# Nanobody swaps against a Roadblock/LC7 domain-containing protein

The nanobody covers a mixed surface of strands, helices and loops on a Roadblock/LC7 domain-containing protein from Fluviicoccus, including both ends of the chain shown. All structures and binding outcomes here come from computation rather than measurement.

Target sequence: MAMSRTTMLYIRKALEQCGECPGFHGAVLSTPDGLVLASSGKFDADESAACASGLMVNTAASLGQLAAQGPTEMLIWGADNTLWNVSLLAGDYILLVASAGTAGADRLRRTRQRAGEMLNQALRILV

Starting nanobody: QVQLQESGGGVVGPGGSLRLACAFSGRDSNFLPIAWFRQTPGEERDFVAAIYWLSRSTSYGDFVEGRFTITRDNAKNTVNLQMNFLKPEDTADYYCAARVINRDLEVNYYWGQGTQVTVSS

Folding the sequences together gives this model.
């Protein structure tokens, strides 16, 4: 069964509002196996989704070796003055949001949180 | 390809309990959300519960009202549904399913064959 038009509209709106973050580079919503549901911004959607999946799955495996539960959110500072937020949403969806470092970690996190709330609401129907 | 096999169905009186099990296998099946659905003849399948691999979160249909608990044992590739305080309206065929989203963003399921739960006086 294909995703409904209403569900896809909410997903697109959630990713578009990420563009309000100063220095926004891009966002991608994906599954743990790297399937792109939606993307926004300048980076390659398929490549970014594969990277987001790899970060989440590999970090979860590493934490599992330490008898800890997997990550729900990762904030990564790039040496090139970039910020990356990789978050695990309800339904095992992965949201990657990236910006310039000048946006500040708190602002990027709030941007991701707002998008995540919209996405969780829209994706609840897909269970 | 993912294969699922349910077990644990049976007949109980009202207020009784049953524990359903779903054994799943297949390449890359560990990443898939596993869900339970139920169906009575002539009706659409109703969502009962789901459990996710990565987040370990769970979701339940409204009619569950806290009576059922879904758990997942990734070492054994099994998902269990503990059903308590069963009511006659819980009588149905219960199906285990693995959710797959394809490149066209279509949601599909691999289905088991089902196990019957009957709640009768």
């Amino acid at each position: 069964m294909a995703m409904s038009r209403t569900t896809m509209l909410y997903i697109r709106k959630a990713l578009e509002q990420c563009g309000e973050c100063p220095g926004f580079h891009g966002a991608v919503l994906s599954t743990p196996d790297g399937l792109v549901l939606a993307s926004s911004g300048k980076f390659d959607a398929d490549e970014s989704a594969a990277c987001a999946s790899g970060l989440m799955v590999n970090t979860a495996a590493s934490l599992g070796q330490l008898a800890a539960q997997g990550p729900t959110e990762m904030l990564i500072w790039g040496a090139d003055n970039t910020l990356w937020n990789v978050s695990l949403l309800a339904g095992d969806y992965i949201l990657l949001v990236a910006s310039a470092g000048t946006a500040g970690a708190d602002r990027l996190r709030r941007t991701r949180q707002r998008a995540g709330e919209m996405l969780n609401q829209a994706l609840r129907i897909l269970v | 390809q993912v294969q699922l096999q349910e077990s644990g169905g049976g007949v109980v009186g009202p207020g009784g309990s049953l524990r359903l099990a779903c054994a799943f296998s297949g390449r890359d099946s560990n990443f898939l959300p596993i869900a339970w659905f139920r169906q009575t003849p002539g009706e659409e399948r109703d969502f009962v519960a789901a459990i996710y691999w990565l987040s370990r979160s769970t979701s339940y249909g409204d009619f569950v009202e806290g009576r059922f608990t879904i758990t997942r044992d990734n070492a054994k590739n099994t998902v269990n549904l503990q059903m308590n305080f069963l009511k006659p309206e819980d009588t149905a065929d219960y199906y285990c399913a693995a959710r797959v989203i394809n490149r066209d963003l279509e949601v599909n399921y691999y289905w088991g064959q089902g196990t019957q739960v009957t709640v009768s006086s």

Numbering runs sequentially along each chain, without an antibody scheme. In the starting design, which serves as the first lead, CDR2 meets the target loop carrying Gly91 and Asp92. CDR3 reaches target Tyr93, Leu35 and Leu37 and pairs with the target's N-terminal backbone.

## Round 1: S55G and N108Y

S55G with N108Y is predicted to weaken binding greatly. In the current lead, binder Ser55 rests against target Leu88 and hydrogen-bonds to Asp92, while binder Asn108 only grazes target Met1. Glycine removes the hydroxyl and may loosen CDR2, but the variant cannot be placed reliably, so its contacts are unknown.

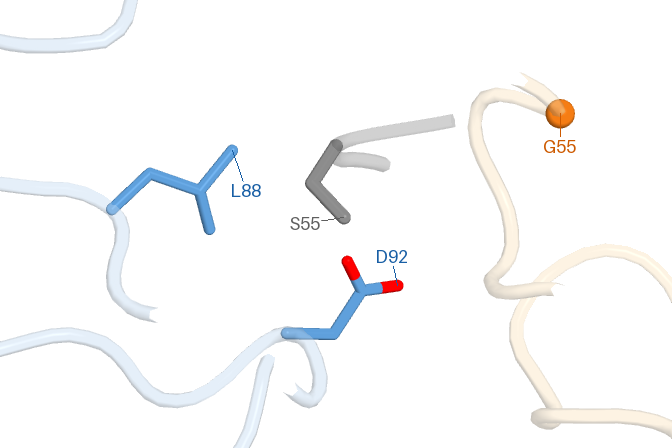
S55G is overlaid on the earlier pose near target Leu88 and Asp92, with the old side chain gray, the new residue orange and the target blue. Each close-up shows one of several predicted models, with close polar atoms joined by dashes; the description keeps to bonds found in a majority of the models.

## Round 2: Y52T and S55N

Together, Y52T and S55N are predicted to be damaging. Binder Thr52 keeps tyrosine's packing against target Gly91 and Asp92 and adds a hydrogen bond to Asp92. Binder Asn55 keeps the backbone bond to that aspartate but loses the side-chain one. Farther away, the backbone bond between binder Leu105 and target Met3 disappears, and these losses may outweigh the gain.

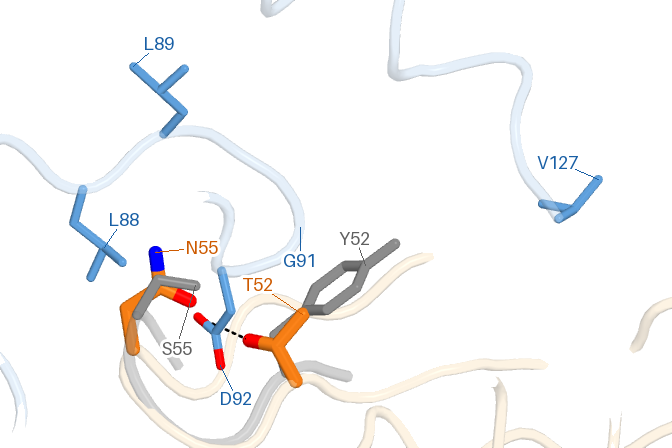
Y52T and S55N appear beside target Leu88, Gly91 and Asp92.

## Round 3: S55R and R99G

Much weaker binding is predicted for S55R with R99G. Binder Arg55 reaches the backbone of target Leu88 but gives up serine's side-chain bond to Asp92. In CDR3, Gly99 cannot replace arginine's hydrogen bonds to target Tyr93 and the Gly91 backbone. Both swaps remove polar links around the same target loop, so either could contribute.

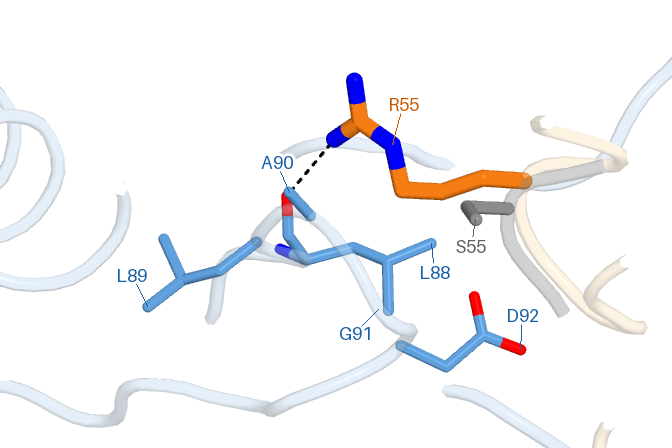
S55R is shown with the target stretch from Leu88 to Asp92.

## Round 4: L54N, E106M and V107F

The combination of L54N, E106M and V107F is predicted to weaken binding. In CDR3, Met106 adds contact with target Met1, and Phe107 with target Met3. However, polar Asn54 in CDR2 loses leucine's contact with target Pro32, and binder Arg99 lets go of target Tyr93. The extra packing apparently fails to compensate.

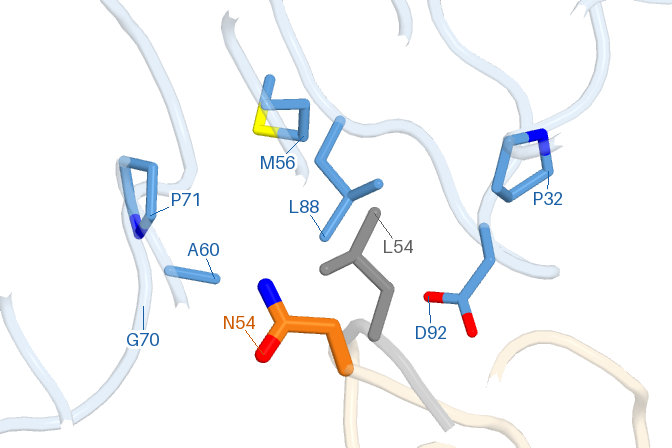
L54N is drawn among target residues including Pro32, Leu88 and Asp92.

## Round 5: Y52Q, R99A and Y109I

Y52Q, R99A and Y109I are predicted to be damaging as a set. Binder Gln52 preserves packing on target Gly91 and Asp92, but neither Ala99 nor Ile109 in CDR3 holds a steady contact. Binder Tyr109 only brushes the target's C-terminus in the current lead, so the lost arginine hydrogen bonds seem the likelier cost.

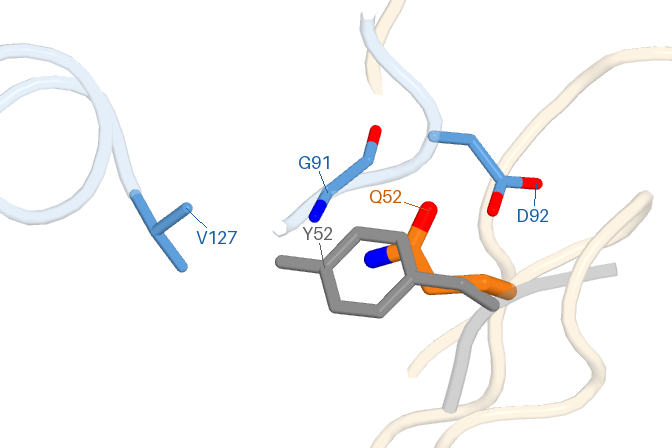
Y52Q appears with target Gly91, Asp92 and Val127.

## Round 6: Y52P, S55T and R99K

Combining Y52P, S55T and R99K is predicted to weaken binding sharply. Binder Pro52 retains its predecessor's packing, and Thr55 keeps the hydrogen bonds to target Asp92. Binder Lys99 still bonds to target Tyr93, while trading the Gly91 backbone for that of Leu126. Binder Leu54 leaves target Pro32, but the contacts hardly explain so large a drop. Proline may strain CDR2.

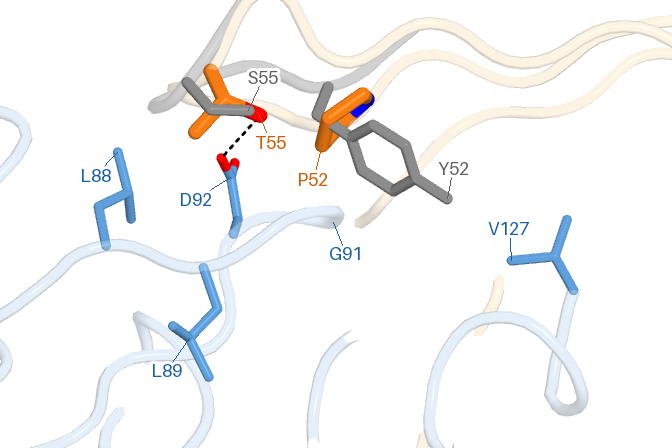
S55T and Y52P are shown near target Leu88, Gly91 and Asp92.

## Round 7: R56N and E106Y

R56N with E106Y is predicted to strengthen binding, and this variant replaces the starting design as the current lead. Binder position 56 has no steady target contact before or after. In CDR3, Tyr106 covers target Met1 as well as Ala2, whereas glutamate meets only Ala2. An aromatic ring plausibly suits the nonpolar methionine, although the swaps are not tested separately.

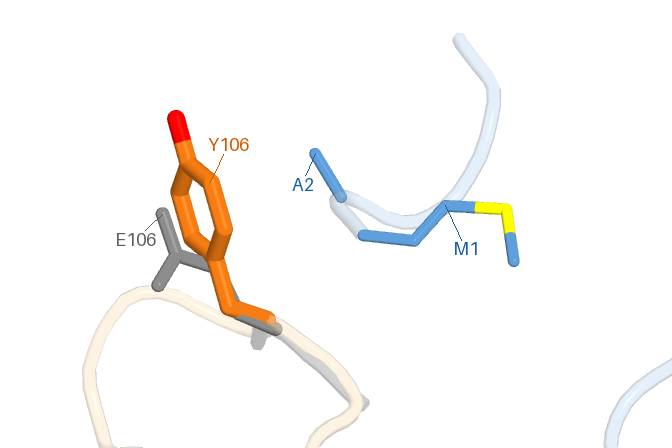
E106Y is drawn beside target Met1 and Ala2.

## Round 8: Y52T, Y106F and Y109M

Y52T, Y106F and Y109M are predicted to be advantageous, and all three pass into the current lead. Binder Thr52 gains a hydrogen bond to target Asp92 and contact with Ile125, while binder Phe106 stays on target Met1 and Ala2. Binder Met109 gives up tyrosine's packing and hydrogen bond with target Val127.

The target's tail now sits differently, with Leu126 against binder Ala35, Phe37 and Phe47. Burying that leucine may drive the gain. Y52T also belongs to the losing pair in round 2, so it does not guarantee improvement.

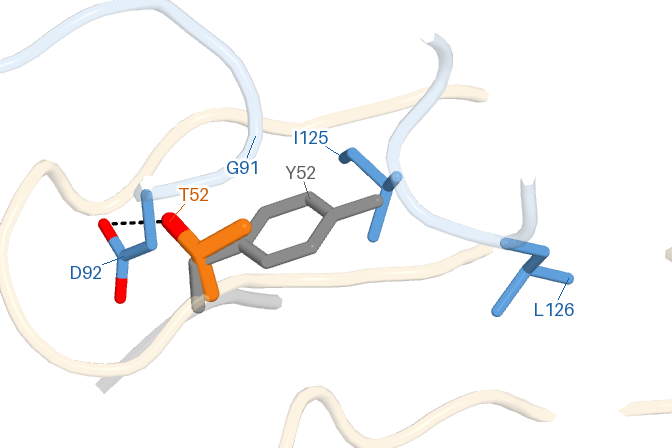
Y52T appears with target Gly91, Asp92, Ile125 and Leu126.

## Round 9: F31L and F106H

F31L with F106H is predicted to be highly damaging. In CDR1, Leu31 keeps contact with target Asp33 and adds Val57, while binder His106 still lies against target Met1 and Ala2. Elsewhere, binder Trp53 loses target Pro32, and binder Arg99 loses target Val127. Histidine's polarity may matter, but the contacts at the swapped positions do not explain the result.

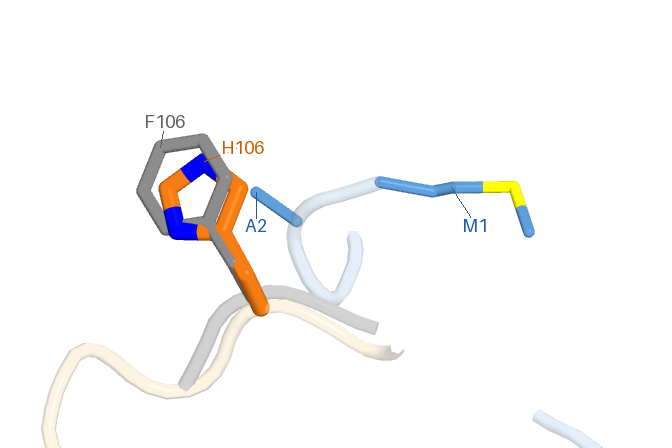
F106H is shown next to target Met1 and Ala2.

## Round 10: W53M and L54H

W53M and L54H together are predicted to weaken binding severely. In the current lead, binder Trp53 covers target Pro32 and Val57, and binder Leu54 meets target Leu88. The variant has no trustworthy placement. Losing the broad indole and adding a polar ring probably makes a poor match for this hydrophobic patch.

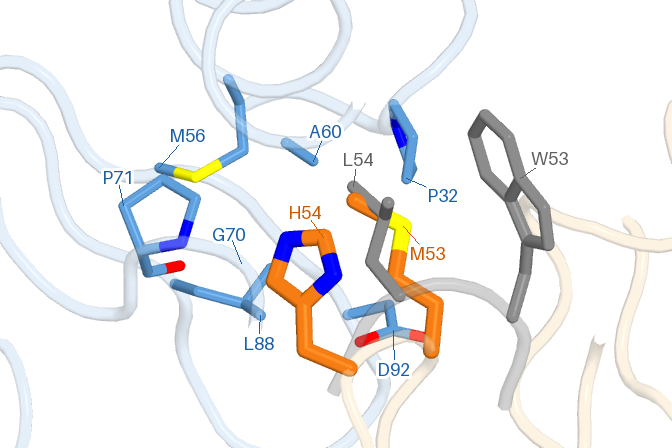
L54H and W53M are drawn with target residues including Pro32, Met56, Leu88 and Asp92.

## Round 11: L54V and I101V

The pair L54V and I101V is predicted to be very damaging. Binder Leu54 and Ile101 lean on target Leu88 and Leu35, respectively, in the current lead. Valine is also hydrophobic but one carbon smaller, so reach or shape may matter. That reading is tentative, because the modelled complex is unreliable.

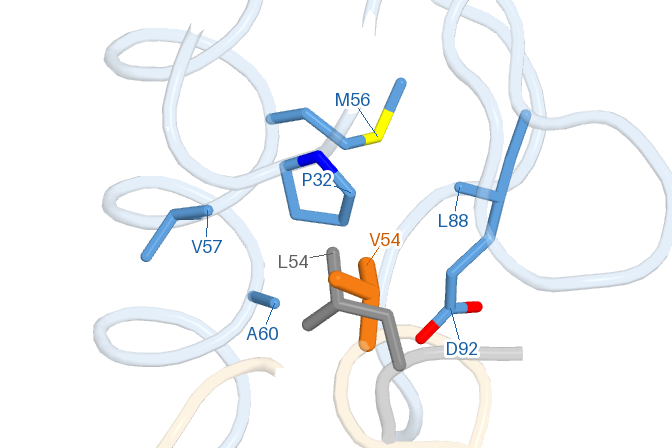
L54V appears near target Pro32, Val57, Leu88 and Asp92.

## Round 12: S55G and N102T

A large loss of binding is predicted for S55G with N102T. Binder Thr102, like asparagine, only skims target Leu35, but binder Gly55 loses serine's hold on target Leu88 and Asp92. The nanobody shifts, and its Ala35, Phe37 and Phe47 leave target Leu126. Together with round 1, this suggests that serine helps position the whole binder.

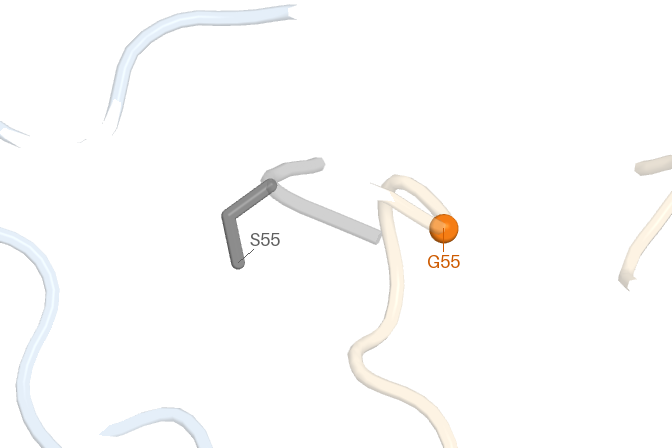
S55G is shown with the old binder overlaid on the new pose and no target residue near enough to draw.

## Round 13: F31N, R99W and R103D

F31N, R99W and R103D are predicted to weaken binding greatly. In the current lead, binder Arg99 bonds to target Tyr93 and the Ile125 backbone and lies along Leu126 and Val127. Binder Phe31 meets target Asp33, and binder Arg103 meets target Leu35. Rigid tryptophan probably cannot reproduce arginine's network, but no dependable arrangement emerges to confirm this.

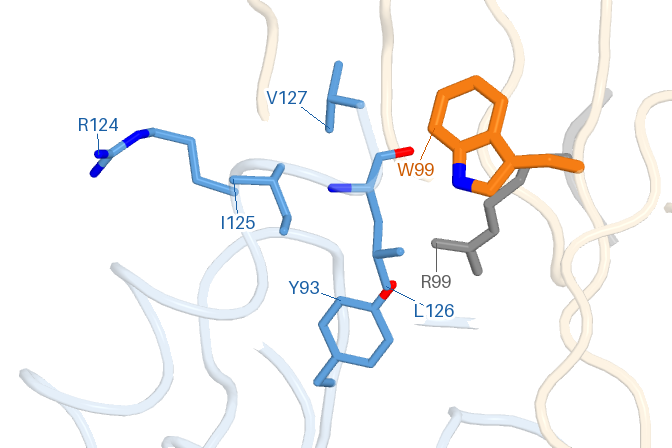
R99W is drawn with target Tyr93 and the tail from Arg124 to Val127.

## Round 14: S57M and S59M

S57M plus S59M is predicted to be strongly damaging. Both CDR2 serines sit at the fringe of the interface, near target Ile125. Binder Met57 gains packing on target Ala90, binder Met59 finds no steady partner, and binder Ala50 loses target Leu126. Added bulk may disturb the tail, although these modest changes leave the size of the drop unexplained.

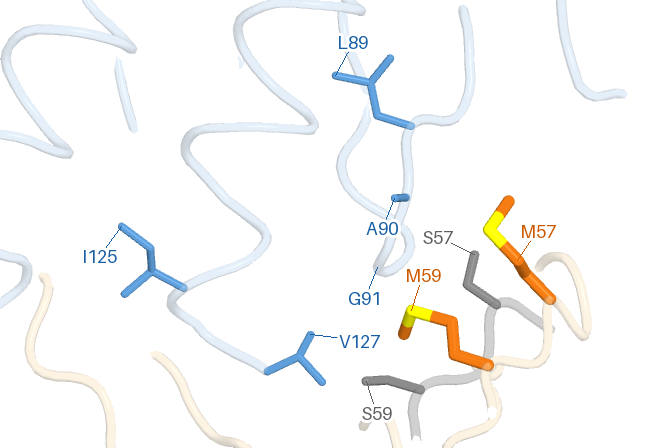
S57M and S59M appear near target Ala90, Gly91 and Ile125.

## Round 15: T52Y, W53G and F106E

T52Y, W53G and F106E are predicted to weaken binding, so the current lead stands. Binder Tyr52 lacks threonine's hydrogen bond to target Asp92 and its contact with Ile125. Binder Gly53 keeps its backbone bond but abandons target Pro32 and Val57, and binder Glu106 loses target Met1. Target Leu126 also leaves binder Ala35, Phe37 and Phe47, so the cost may be shared across several sites.

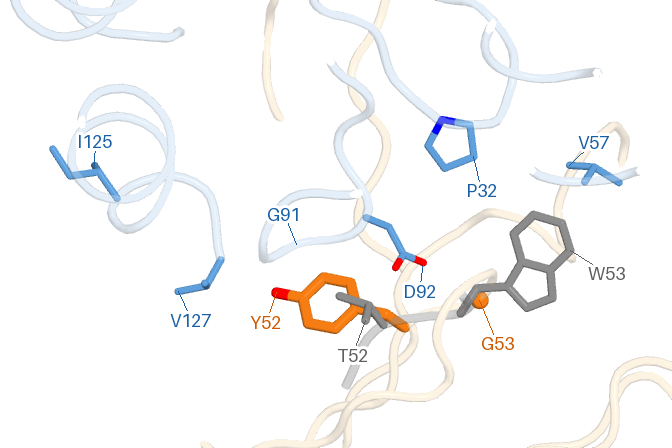
T52Y and W53G are shown with target Pro32, Val57, Asp92 and Ile125.

## The resulting design

The best design overall comes from round 8 and carries Y52T, R56N, E106F and Y109M. It is predicted to bind far more strongly than the starting nanobody.

Final nanobody: QVQLQESGGGVVGPGGSLRLACAFSGRDSNFLPIAWFRQTPGEERDFVAAITWLSNSTSYGDFVEGRFTITRDNAKNTVNLQMNFLKPEDTADYYCAARVINRDLFVNMYWGQGTQVTVSS

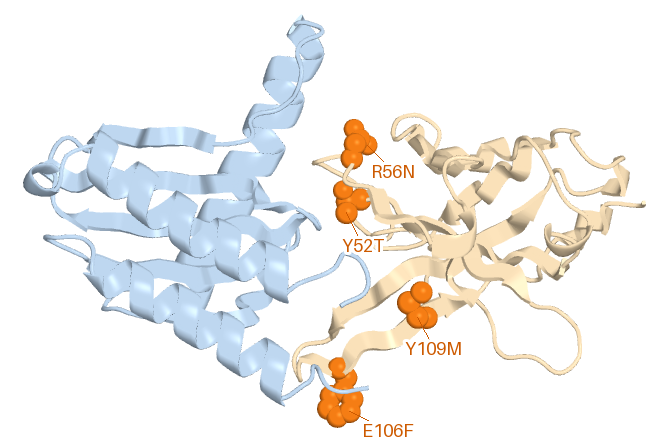
The final complex shows the target in pale blue, the binder in pale orange and side chains that differ from the start as orange spheres.

## What this target wants from a binder

The predictions favor a CDR2 that surrounds target Asp92 with hydrogen bonds, from the small hydroxyl side chains of binder Thr52 and Ser55 and the backbone of positions 53 to 55. Beside these, large hydrophobic Trp53 and Leu54 cover target Pro32, Val57 and Leu88.

In CDR3, they favor Arg99 bridging target Tyr93 and the tail, Ile101 and Leu105 against target leucines, and phenylalanine or tyrosine at position 106 over target Met1. Binder Leu105 and Val107 supply backbone pairing with the target's N-terminus, while binder Ala35, Phe37, Phe47 and Ala50 form a nonpolar seat for target Leu126.

The predictions disfavor designs that replace binder Ser55 or Arg99, make positions 53 and 54 smaller or more polar, or put methionines at 57 and 59. Because every round combines swaps, these preferences are inferred from groups, and an added contact alone is no assurance of stronger predicted binding.